# Fitting an antibody to a sporulation protein's strands and loops

How does an antibody grip a surface that mixes greasy side chains, charged groups and exposed backbone? Covering the greasy parts can favor binding, but polar groups buried along the way need new partners to replace the water they lose. That is the problem posed by this site on a sporulation protein from Oscillospiraceae.

Target sequence: MKEKQKETKRRSPFLSSLNAPCIELSGNRELLIEGSKGVLEYSTDSVRINTGGMIVNVSGRELNLRCISDSALIIDGFIMSLSFTV

The binder is an antibody Fv, made of paired heavy-chain and light-chain variable domains.

Starting design: VH: QVQLQQPGAELVKPGASVKLSCKASGYTFTRSNIHWVKQRPGRGLEWIGRIDPKRGDTKYNEKFKSKATLTVDKPSSTAYMQLSSLTSEDSAVYYCARYMFYGFILENYWGQGTTLTVSS VL: QAVVTQESALTTSPGETVTLTCRSSTGAVADGYFVNWVQEKPDHLFTGLIGGMNNRIPGVPARFSGSLIGDKAALTITGAQTEDEAIYFCALLKGLVLVFGGGTKLTVL

A model of the two together, with the target as the first chain:
Amino acid sequence: MKEKQKETKRRSPFLSSLNAPCIELSGNRELLIEGSKGVLEYSTDSVRINTGGMIVNVSGRELNLRCISDSALIIDGFIMSLSFTV
Amino acid sequence: QVQLQQPGAELVKPGASVKLSCKASGYTFTRSNIHWVKQRPGRGLEWIGRIDPKRGDTKYNEKFKSKATLTVDKPSSTAYMQLSSLTSEDSAVYYCARYMFYGFILENYWGQGTTLTVSS
Amino acid sequence: QAVVTQESALTTSPGETVTLTCRSSTGAVADGYFVNWVQEKPDHLFTGLIGGMNNRIPGVPARFSGSLIGDKAALTITGAQTEDEAIYFCALLKGLVLVFGGGTKLTVL
């Protein structure tokens, strides 16, 4: 997981060839999104992220948003639902 | 256009309470948090707290927990901050501010501030 | 809670490039924070300049730019103008909590 960034597992070759975002959920407390294009909504109970081809919708409580790069975001908190709008 | 309207001035006596208003217009009031900020000359800006108008959820700077109470009135799209047990240390300009994202741009809109004078 | 430190005052001249910095006591400002810059002009007029991922807010003159320099955030004014004389605050947003720096008084002479 995060601690092993040097040799992280590669994304599927199919997803890489489509430039699709990579989404990693750790328990119900942390969501990593690679390939983000922008923040559509950020509140304590809702975070919505544009990834180009789809919107990642996160609902929960005490949600926190932080950037780890210009295309990678972390959402942490109590994640209650995760859905996608295409 | 987004606007946050605040009264220009309030004059109150020590020991009293005051309720400062921040009327929002030009956007959906419940879609973003309202932050409150204190400014005294030479002391910079101090964050007091914020309120989520949708559920009334609040977060306070510990320094202000016993001083400030944040509320909203959804029908009037107005945020309020009540300051209690006023002293001369509470004399300051108080701002409400709205922070929101458009894409990766974090925009912020500020009220013009209310100048509070606590004087006997 | 983080303490955010800025230069107290800087002086520049019209046409010069000046850089204001913003440091967090807890480490790199990009580590978990959204950095934003706000301009205060007389009579308590606050205008957002830079927000999010060092993005210029629409309507802000192109001479203002945000960046990261090591562990610090920077606001650069390329070709300063006399109307840029103001107080500039750095603010860090994390978990919908704001922490303000002490502000930098910029004099343009």
């Amino acid at each position: 997981m995060k601690e092993k960034q040097k040799e992280t597992k590669r994304r599927s070759p199919f997803l890489s060839s489509l430039n699709a975002p990579c989404i990693e959920l750790s328990g119900n407390r942390e969501l990593l999104i690679e390939g983000s294009k922008g923040v559509l909504e950020y509140s304590t109970d809702s975070v919505r992220i544009n990834t180009g081809g789809m919107i990642v919708n996160v609902s929960g409580r005490e949600l926190n948003l932080r950037c780890i790069s210009d295309s990678a975001l972390i959402i942490d908190g109590f994640i209650m639902s995760l859905s996608f709008t295409v | 256009q987004v606007q946050l309207q605040q009264p220009g001035a309030e004059l109150v006596k020590p020991g009293a309470s005051v309720k400062l208003s921040c009327k929002a217009s030009g956007y959906t009031f419940t879609r973003s948090n309202i932050h409150w900020v204190k400014q005294r000359p030479g002391r910079g800006l101090e964050w007091i707290g914020r309120i989520d108008p949708k559920r009334g959820d609040t977060k306070y700077n510990e320094k202000f927990k016993s001083k400030a109470t944040l509320t909203v009135d959804k029908p009037s799209s107005t945020a309020y901050m009540q300051l209690s047990s006023l002293t001369s240390e509470d004399s300051a300009v108080y701002y409400c501010a709205r922070y929101m994202f458009y894409g990766f741009i974090l925009e912020n809109y500020w009220g013009q501030g209310t100048t509070l004078t606590v004087s006997s | 809670q983080a303490v955010v430190t800025q230069e107290s005052a800087l002086t520049t001249s019209p046409g010069e490039t000046v850089t204001l910095t913003c440091r967090s006591s807890t480490g790199a400002v990009a580590d978990g924070y959204f950095v934003n810059w706000v301009q205060e002009k007389p009579d308590h007029l606050f205008t957002g300049l830079i927000g999010g991922m060092n993005n210029r807010i629409p309507g802000v003159p192109a001479r203002f730019s945000g960046s990261l320099i090591g562990d610090k955030a920077a606001l650069t004014i390329t070709g300063a103008q006399t109307e840029d004389e103001a107080i500039y605050f750095c603010a860090l947003l994390k978990g919908l909590v704001l922490v303000f720096g002490g502000g930098t008084k910029l004099t343009v002479l």

Every structure and binding effect described here is a model's prediction, and none is an experimental finding. Residues are numbered sequentially along each chain, without an antibody numbering scheme.

At the start, heavy-chain CDR-H3 meets the target around Val39, while the light-chain loops reach its Tyr42 and the stretch from Asn64 to Ser69. Each trial mutates the running best, initially the starting design, and is compared with it.

## Trial 1: heavy-chain Arg50 to Ser, Lys54 to Pro and Phe101 to Tyr

Q: What happens when CDR-H2 gives up positive charges and a CDR-H3 ring gains a hydroxyl?

A: Computed binding goes down, and the mutations are dropped. Heavy-chain Phe101 rests against the target's Val39, whereas Arg50 only grazes the target's Thr44 and Lys54 has no lasting partner. The model cannot place the variant reliably. A hydroxyl may be unwelcome beside a valine, but the CDR-H2 mutations could also be responsible.

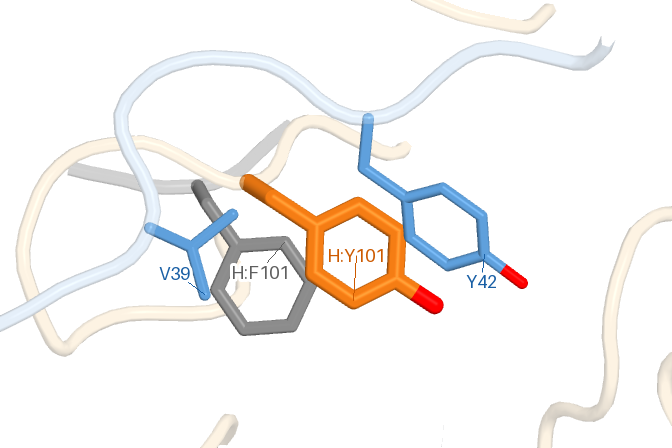
Heavy-chain Phe101 to Tyr is overlaid on the earlier pose near the target's Val39 and Tyr42, with the old side chain gray, the new one orange and target residues blue. These views use one predicted model apiece and draw its polar contacts as dashes; the discussion ignores those that don't recur across predictions.

## Trial 2: heavy-chain Tyr102 to Val and light-chain Met53 to Tyr

Q: How does the design fare with one ring removed from CDR-H3 and another added to CDR-L2?

A: It comes out behind in the prediction. Light-chain Met53 lies against the target's Cys67 and Ser69, and tyrosine is stiffer and bulkier. Heavy-chain Tyr102 makes no steady contact, though it might support its own loop. With no dependable pose, these explanations cannot be separated.

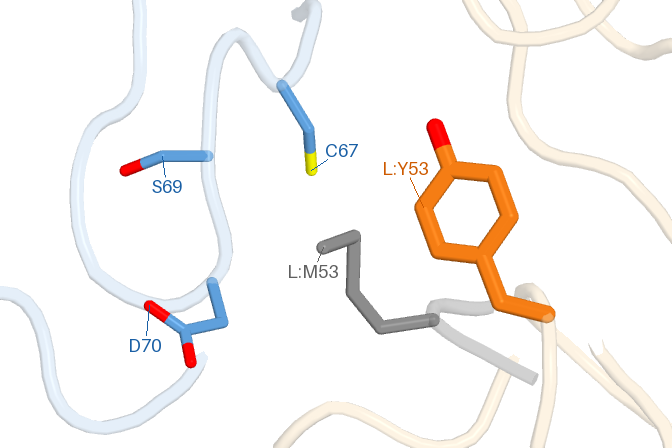
Light-chain Met53 to Tyr is overlaid on the earlier pose beside the target's Cys67, Ser69 and Asp70.

## Trial 3: heavy-chain Gly103 to Leu and Phe104 to Asn

Q: What if CDR-H3 takes a greasy side chain at one position and a polar one at the next?

A: The variant is less likely to bind, by the model, and its placement is uncertain. In the running best, heavy-chain Gly103 forms a backbone-to-backbone hydrogen bond with the target's Val39, and Phe104 covers the target's Ser36, Lys37 and Leu73. Glycine allows close approach and unusual backbone angles, which leucine may prevent.

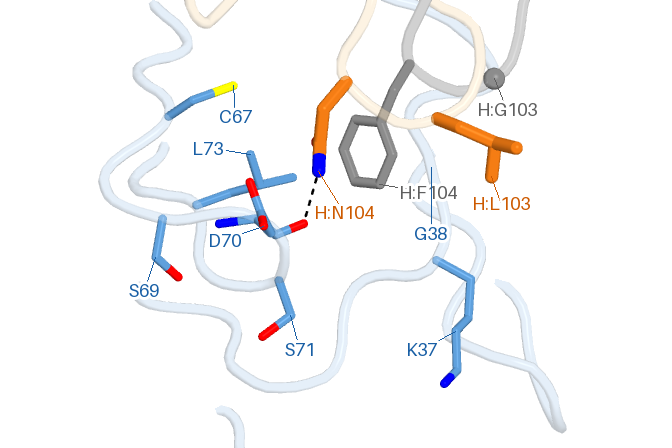
Heavy-chain Gly103 to Leu and Phe104 to Asn are shown with target residues including Lys37, Gly38, Asp70 and Leu73.

## Trial 4: heavy-chain Gly103 to Trp and Phe104 to Ile

Q: And if both positions become hydrophobic, with the ring moved one place earlier?

A: This pair is predicted to destabilize the complex. No convincing pose emerges to show whether the bond to the target's Val39 survives. Both replacements of heavy-chain Gly103 add bulk, so crowding is plausible, although neither is tested alone.

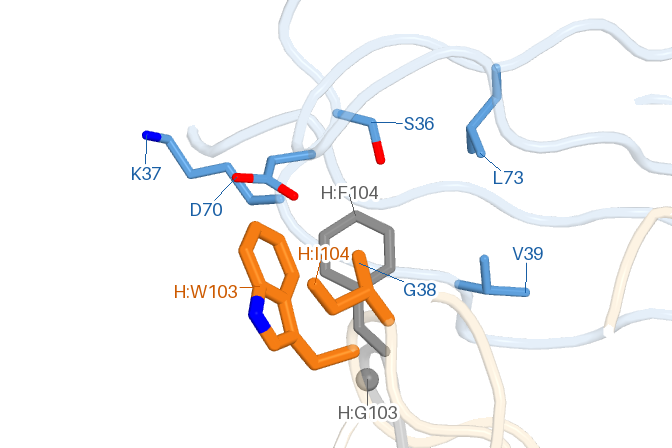
Heavy-chain Gly103 to Trp and Phe104 to Ile are shown with target residues including Ser36, Lys37, Val39 and Leu73.

## Trial 5: heavy-chain Arg50 to Gln and Phe101 to Met, light-chain Phe34 to Val

Q: What follows from replacing a ring on each chain and neutralizing an arginine?

A: Predicted binding falls. Light-chain Phe34, in CDR-L1, spans the target's Leu65, Arg66 and Cys67, and valine has much less reach. Heavy-chain Met101 offers the target's Val39 a flexible chain in place of a flat face. Lost coverage may matter more than the marginal heavy-chain Arg50, but the pose is too uncertain to tell.

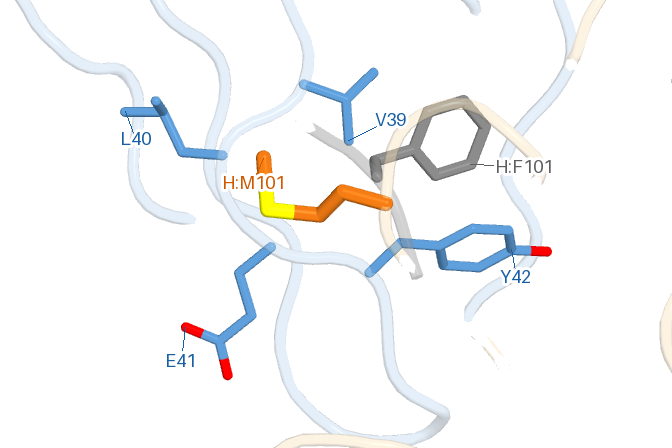
Heavy-chain Phe101 to Met is overlaid on the earlier pose near the target's Val39, Leu40, Glu41 and Tyr42.

## Trial 6: heavy-chain Phe101 to Met and Tyr102 to Val

Q: How does CDR-H3 do with aliphatic side chains in place of these neighboring rings?

A: It comes out far behind in the prediction, with no settled binding position. Methionine keeps the greasy character that suits the target's Val39, so the result suggests that shape or loop support also matters. Either mutation could contribute.

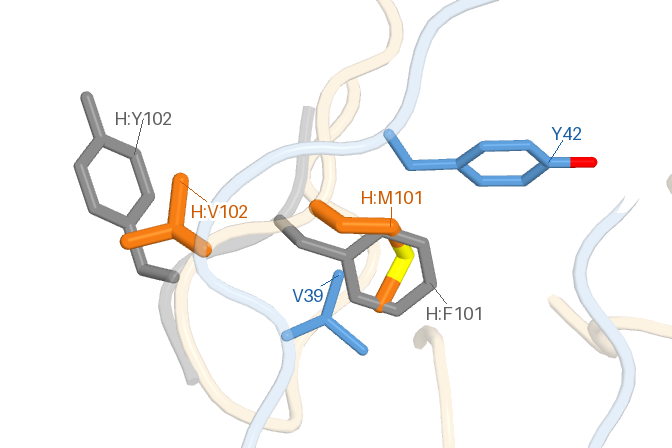
Heavy-chain Phe101 to Met and Tyr102 to Val are overlaid on the earlier pose near the target's Val39 and Tyr42.

## Trial 7: heavy-chain Phe101 to Leu and light-chain Gly32 to Ala

Q: What about a branched side chain in CDR-H3 and an extra methyl group in CDR-L1?

A: Computed binding drops sharply, and the model cannot position the variant with confidence. Leucine may cover the target's Val39 less well than a ring does. Light-chain Gly32 only brushes the target's Arg66, but alanine could restrict the loop's shape.

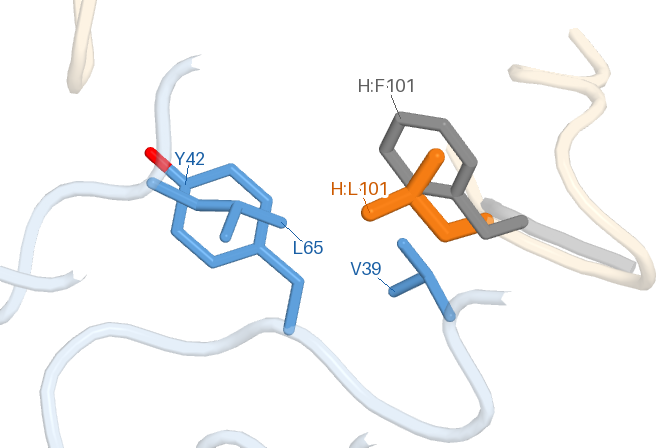
Heavy-chain Phe101 to Leu is overlaid on the earlier pose beside the target's Val39, Tyr42 and Leu65.

## Trial 8: heavy-chain Lys54 to Val and Phe101 to Leu

Q: What does the same leucine do when paired with a CDR-H2 mutation?

A: The design is much less likely to bind, by the model, and again lacks a reliable pose. Heavy-chain Lys54 has no steady contact to lose, which points suspicion at Leu101. Every variant lacking heavy-chain Phe101 has fallen behind, though always with other mutations present. The starting design remains the running best.

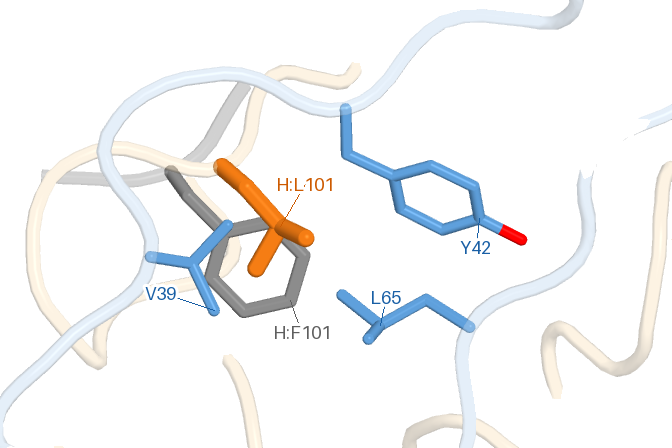
Heavy-chain Phe101 to Leu is overlaid on the earlier pose with the target's Val39, Tyr42 and Leu65.

## Trial 9: heavy-chain Asp57 to His and light-chain Phe34 to Trp

Q: What comes of removing an acid from CDR-H2 and enlarging the CDR-L1 ring?

A: Computed binding goes up, and both mutations enter the running best. Light-chain Trp34 keeps the contacts with the target's Leu65, Arg66 and Cys67 and extends to Leu73. It also hydrogen-bonds to the target's Leu65 backbone, which phenylalanine's ring cannot do.

Heavy-chain His57 lightly touches the target's Asp45, where Asp57 had no regular partner. Removing a negative charge near that acid may help too.

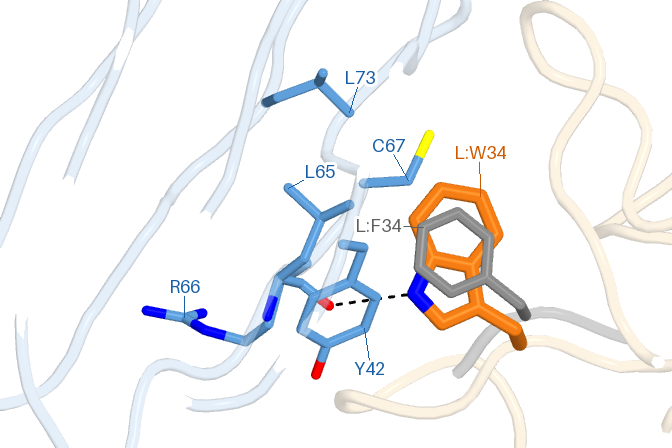
Light-chain Phe34 to Trp is shown with the target's Tyr42, Leu65, Arg66, Cys67 and Leu73.

## Trial 10: heavy-chain Phe104 to Asn, light-chain Trp34 to Gln and Gly95 to Thr

Q: What if amides replace rings on both chains while CDR-L3 gains a small side chain?

A: The combination is predicted to stabilize the complex and becomes the running best. Heavy-chain Phe104 had covered the target's Ser36, Lys37, Gly38 and Leu73. Asn104 instead hydrogen-bonds to Ser36 and to the backbones of Ser36 and Asp70. Light-chain Gln34 stays against the target's Arg66 and moves its hydrogen bond from the Leu65 backbone to that of Cys67. Light-chain Thr95 keeps glycine's backbone bond to the target's Asn64 and also nestles against it.

Elsewhere, heavy-chain Phe101 now reaches the target's Leu65 and Cys67, and light-chain Gly32 bonds through its backbone to the target's Asn64. The amides seem to suit exposed backbone, though no single mutation can take the credit. Since heavy-chain Asn104 also appeared in trial 3, Leu103 becomes the likelier culprit there.

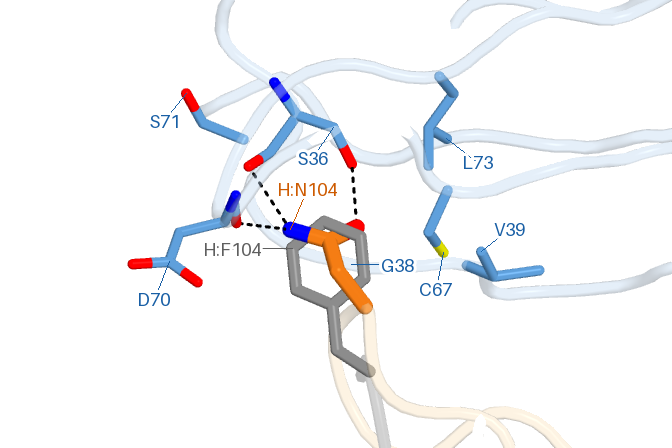
Heavy-chain Phe104 to Asn is shown with target residues including Ser36, Gly38, Asp70 and Leu73.

## Trial 11: heavy-chain Asn104 to Asp and light-chain Lys94 to Thr

Q: How does the design respond when an amide becomes an acid and CDR-L3 loses a lysine?

A: Predicted binding falls steeply, and no trustworthy pose remains. Aspartate resembles asparagine in shape but cannot normally donate hydrogen bonds to backbone carbonyls. It would also put negative charge beside the target's Asp70. Light-chain Lys94 only skims the target's Asn64, so heavy-chain Asp104 is the more probable cause.

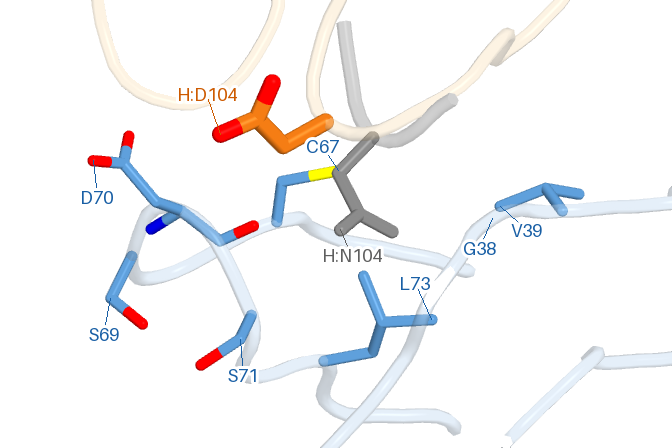
Heavy-chain Asn104 to Asp is overlaid on the earlier pose near target residues including Gly38, Ser69, Asp70 and Ser71.

## Trial 12: heavy-chain Arg31 to His and His57 to Asp, light-chain Thr95 to Gly

Q: What happens when CDR-H1 takes a histidine and two positions return to their starting residues?

A: The variant comes out far behind in the prediction and is set aside. Heavy-chain Asp57 loses the light touch on the target's Asp45. Light-chain Gly95 retains the backbone bond to the target's Asn64 but has no side chain to lay against it.

Yet heavy-chain His31 keeps arginine's bond to the target's Leu40 backbone and adds contacts with Glu41 and Tyr42. Heavy-chain Met100 also gains the target's Val39, Leu40 and Glu41. The contacts do not explain so large a fall.

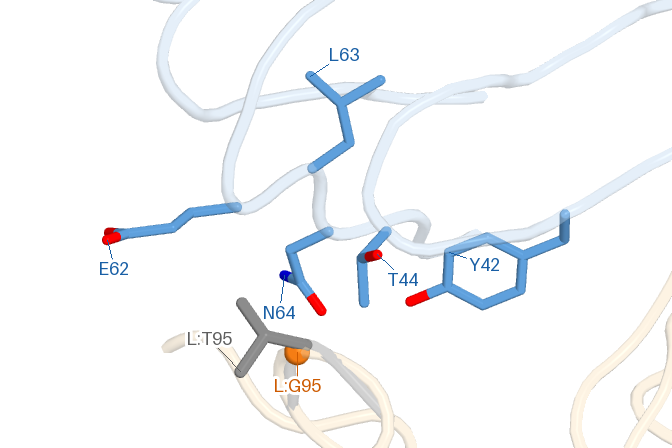
Light-chain Thr95 to Gly is shown with target residues including Glu62, Leu63 and Asn64.

## Trial 13: heavy-chain Asn104 to His and light-chain Gln34 to Phe

Q: What if both amides give way to rings, one polar and one greasy?

A: The pair is predicted to destabilize the complex greatly, leaving its geometry unresolved. Light-chain Phe34 cannot make glutamine's side-chain hydrogen bond to the target's Cys67 backbone. Heavy-chain His104 can still form hydrogen bonds, but needs more room between the target's Ser36 and Asp70. Either could be at fault.

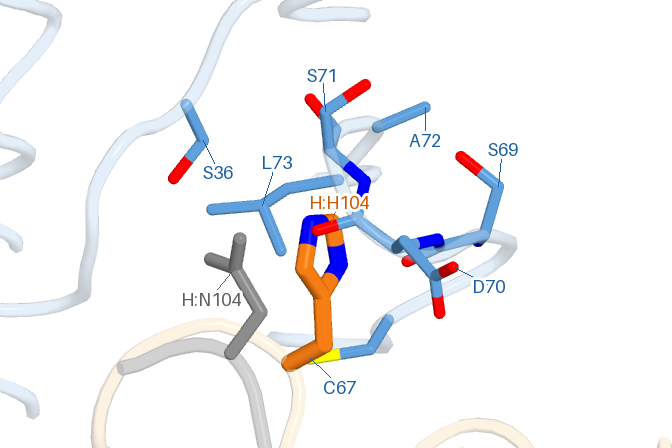
Heavy-chain Asn104 to His is overlaid on the earlier pose near target residues including Ser36, Cys67, Asp70 and Leu73.

## Trial 14: heavy-chain Asn104 to His and light-chain Met53 to Phe

Q: How does that histidine fare alongside a ring in CDR-L2?

A: This design is more likely to bind, by the model, and becomes the running best. Heavy-chain His104 keeps hydrogen bonds to the target's Ser36 and the Asp70 backbone, while giving up the one to the Ser36 backbone. Its ring also lies against the target's Lys37, Gly38 and Cys67. Light-chain Phe53 touches the target's Ile68 and Ser69, where methionine had by now reached only Ile68.

Histidine seems to combine an amide's bonding with a ring's coverage. The contrast with trial 13 suggests that losing light-chain Gln34 hurt there, although Phe53 also differs between the variants.

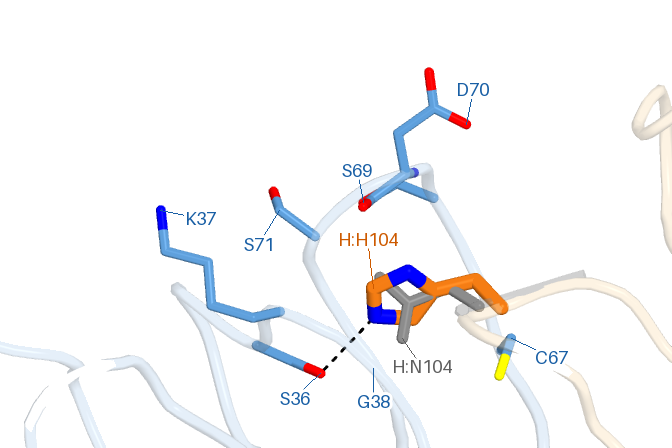
Heavy-chain Asn104 to His is shown with target residues including Ser36, Lys37, Gly38, Cys67 and Asp70.

## Trial 15: heavy-chain Arg31 to His, light-chain Gly32 to Ser and Leu96 to Arg

Q: What results from a histidine in CDR-H1, a serine in CDR-L1 and an arginine in CDR-L3?

A: Computed binding goes down a long way, so none is kept. Heavy-chain His31 loses the bond to the target's Leu40 backbone and only grazes Tyr42. Light-chain Ser32 loses the backbone bond to the target's Asn64 and merely brushes Arg66. Light-chain Arg96 keeps leucine's contacts with the target's Tyr42, Ser43 and Thr44, adding a bond to the Ser43 backbone.

In heavy-chain CDR-H2, Asp52 gains hydrogen bonds to the target's Thr44, and the salt bridge to its Glu41 passes from Arg55 to Lys54. These gains apparently fail to offset the lost backbone bonds.

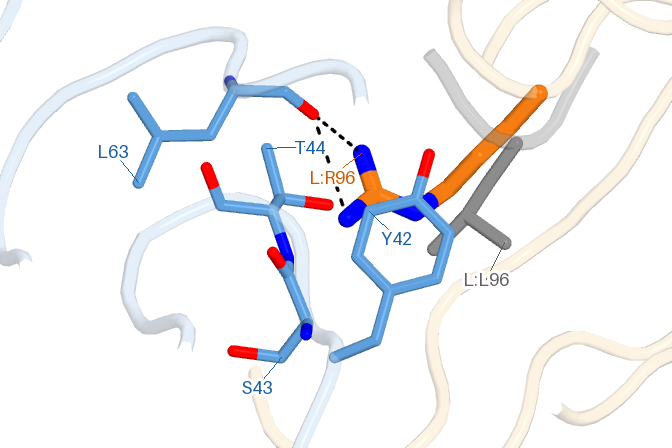
Light-chain Leu96 to Arg is shown with the target's Tyr42, Ser43, Thr44 and Leu63.

## The resulting design

The best design overall comes from trial 14. It carries heavy-chain Asp57 to His and Phe104 to His, with light-chain Phe34 to Gln, Met53 to Phe and Gly95 to Thr. It is far ahead of the start in predicted binding, and the model is confident of its interface.

Final design: VH: QVQLQQPGAELVKPGASVKLSCKASGYTFTRSNIHWVKQRPGRGLEWIGRIDPKRGHTKYNEKFKSKATLTVDKPSSTAYMQLSSLTSEDSAVYYCARYMFYGHILENYWGQGTTLTVSS VL: QAVVTQESALTTSPGETVTLTCRSSTGAVADGYQVNWVQEKPDHLFTGLIGGFNNRIPGVPARFSGSLIGDKAALTITGAQTEDEAIYFCALLKTLVLVFGGGTKLTVL

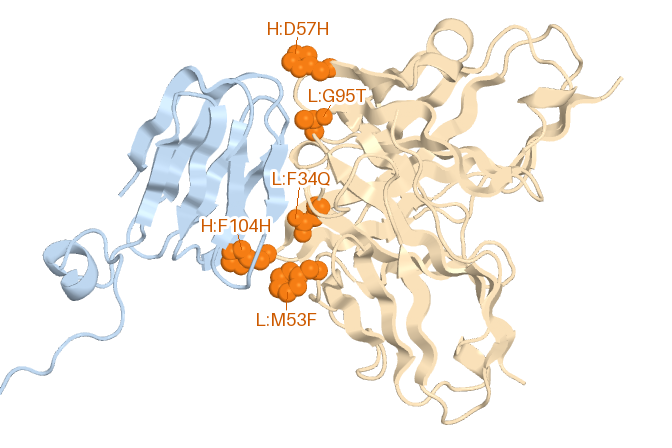
The whole final complex is shown with the target pale blue, the binder pale orange and side chains that differ from the start as orange spheres.

## What this target wants from a binder

The predictions favor a hydrophobic center bordered by hydrogen bonds, though the mutations always came in groups, so individual preferences are inferred. Heavy-chain Phe101 supplies the center against the target's Val39, Tyr42, Leu65 and Cys67. Light-chain Leu96 adds cover at the target's Tyr42, and light-chain Phe53 at its Ile68.

Around this, the model favors partners for the target's backbone: heavy-chain Gly103 for Val39, heavy-chain Arg31 for Leu40, light-chain Gln34 for Cys67, and light-chain Gly32 and Thr95 at Asn64. Heavy-chain position 104 suits a hydrogen-bond donor such as histidine or asparagine between the target's Ser36 and Asp70. The target's acidic Glu41 and Asp45 pair with heavy-chain Arg55, and heavy-chain His57 also bonds to Asp45.

The predictions argue against replacing heavy-chain Phe101, enlarging heavy-chain Gly103 or light-chain Gly32, removing hydrogen bonding at light-chain position 34, or placing acids near the target's Asp45 and Asp70.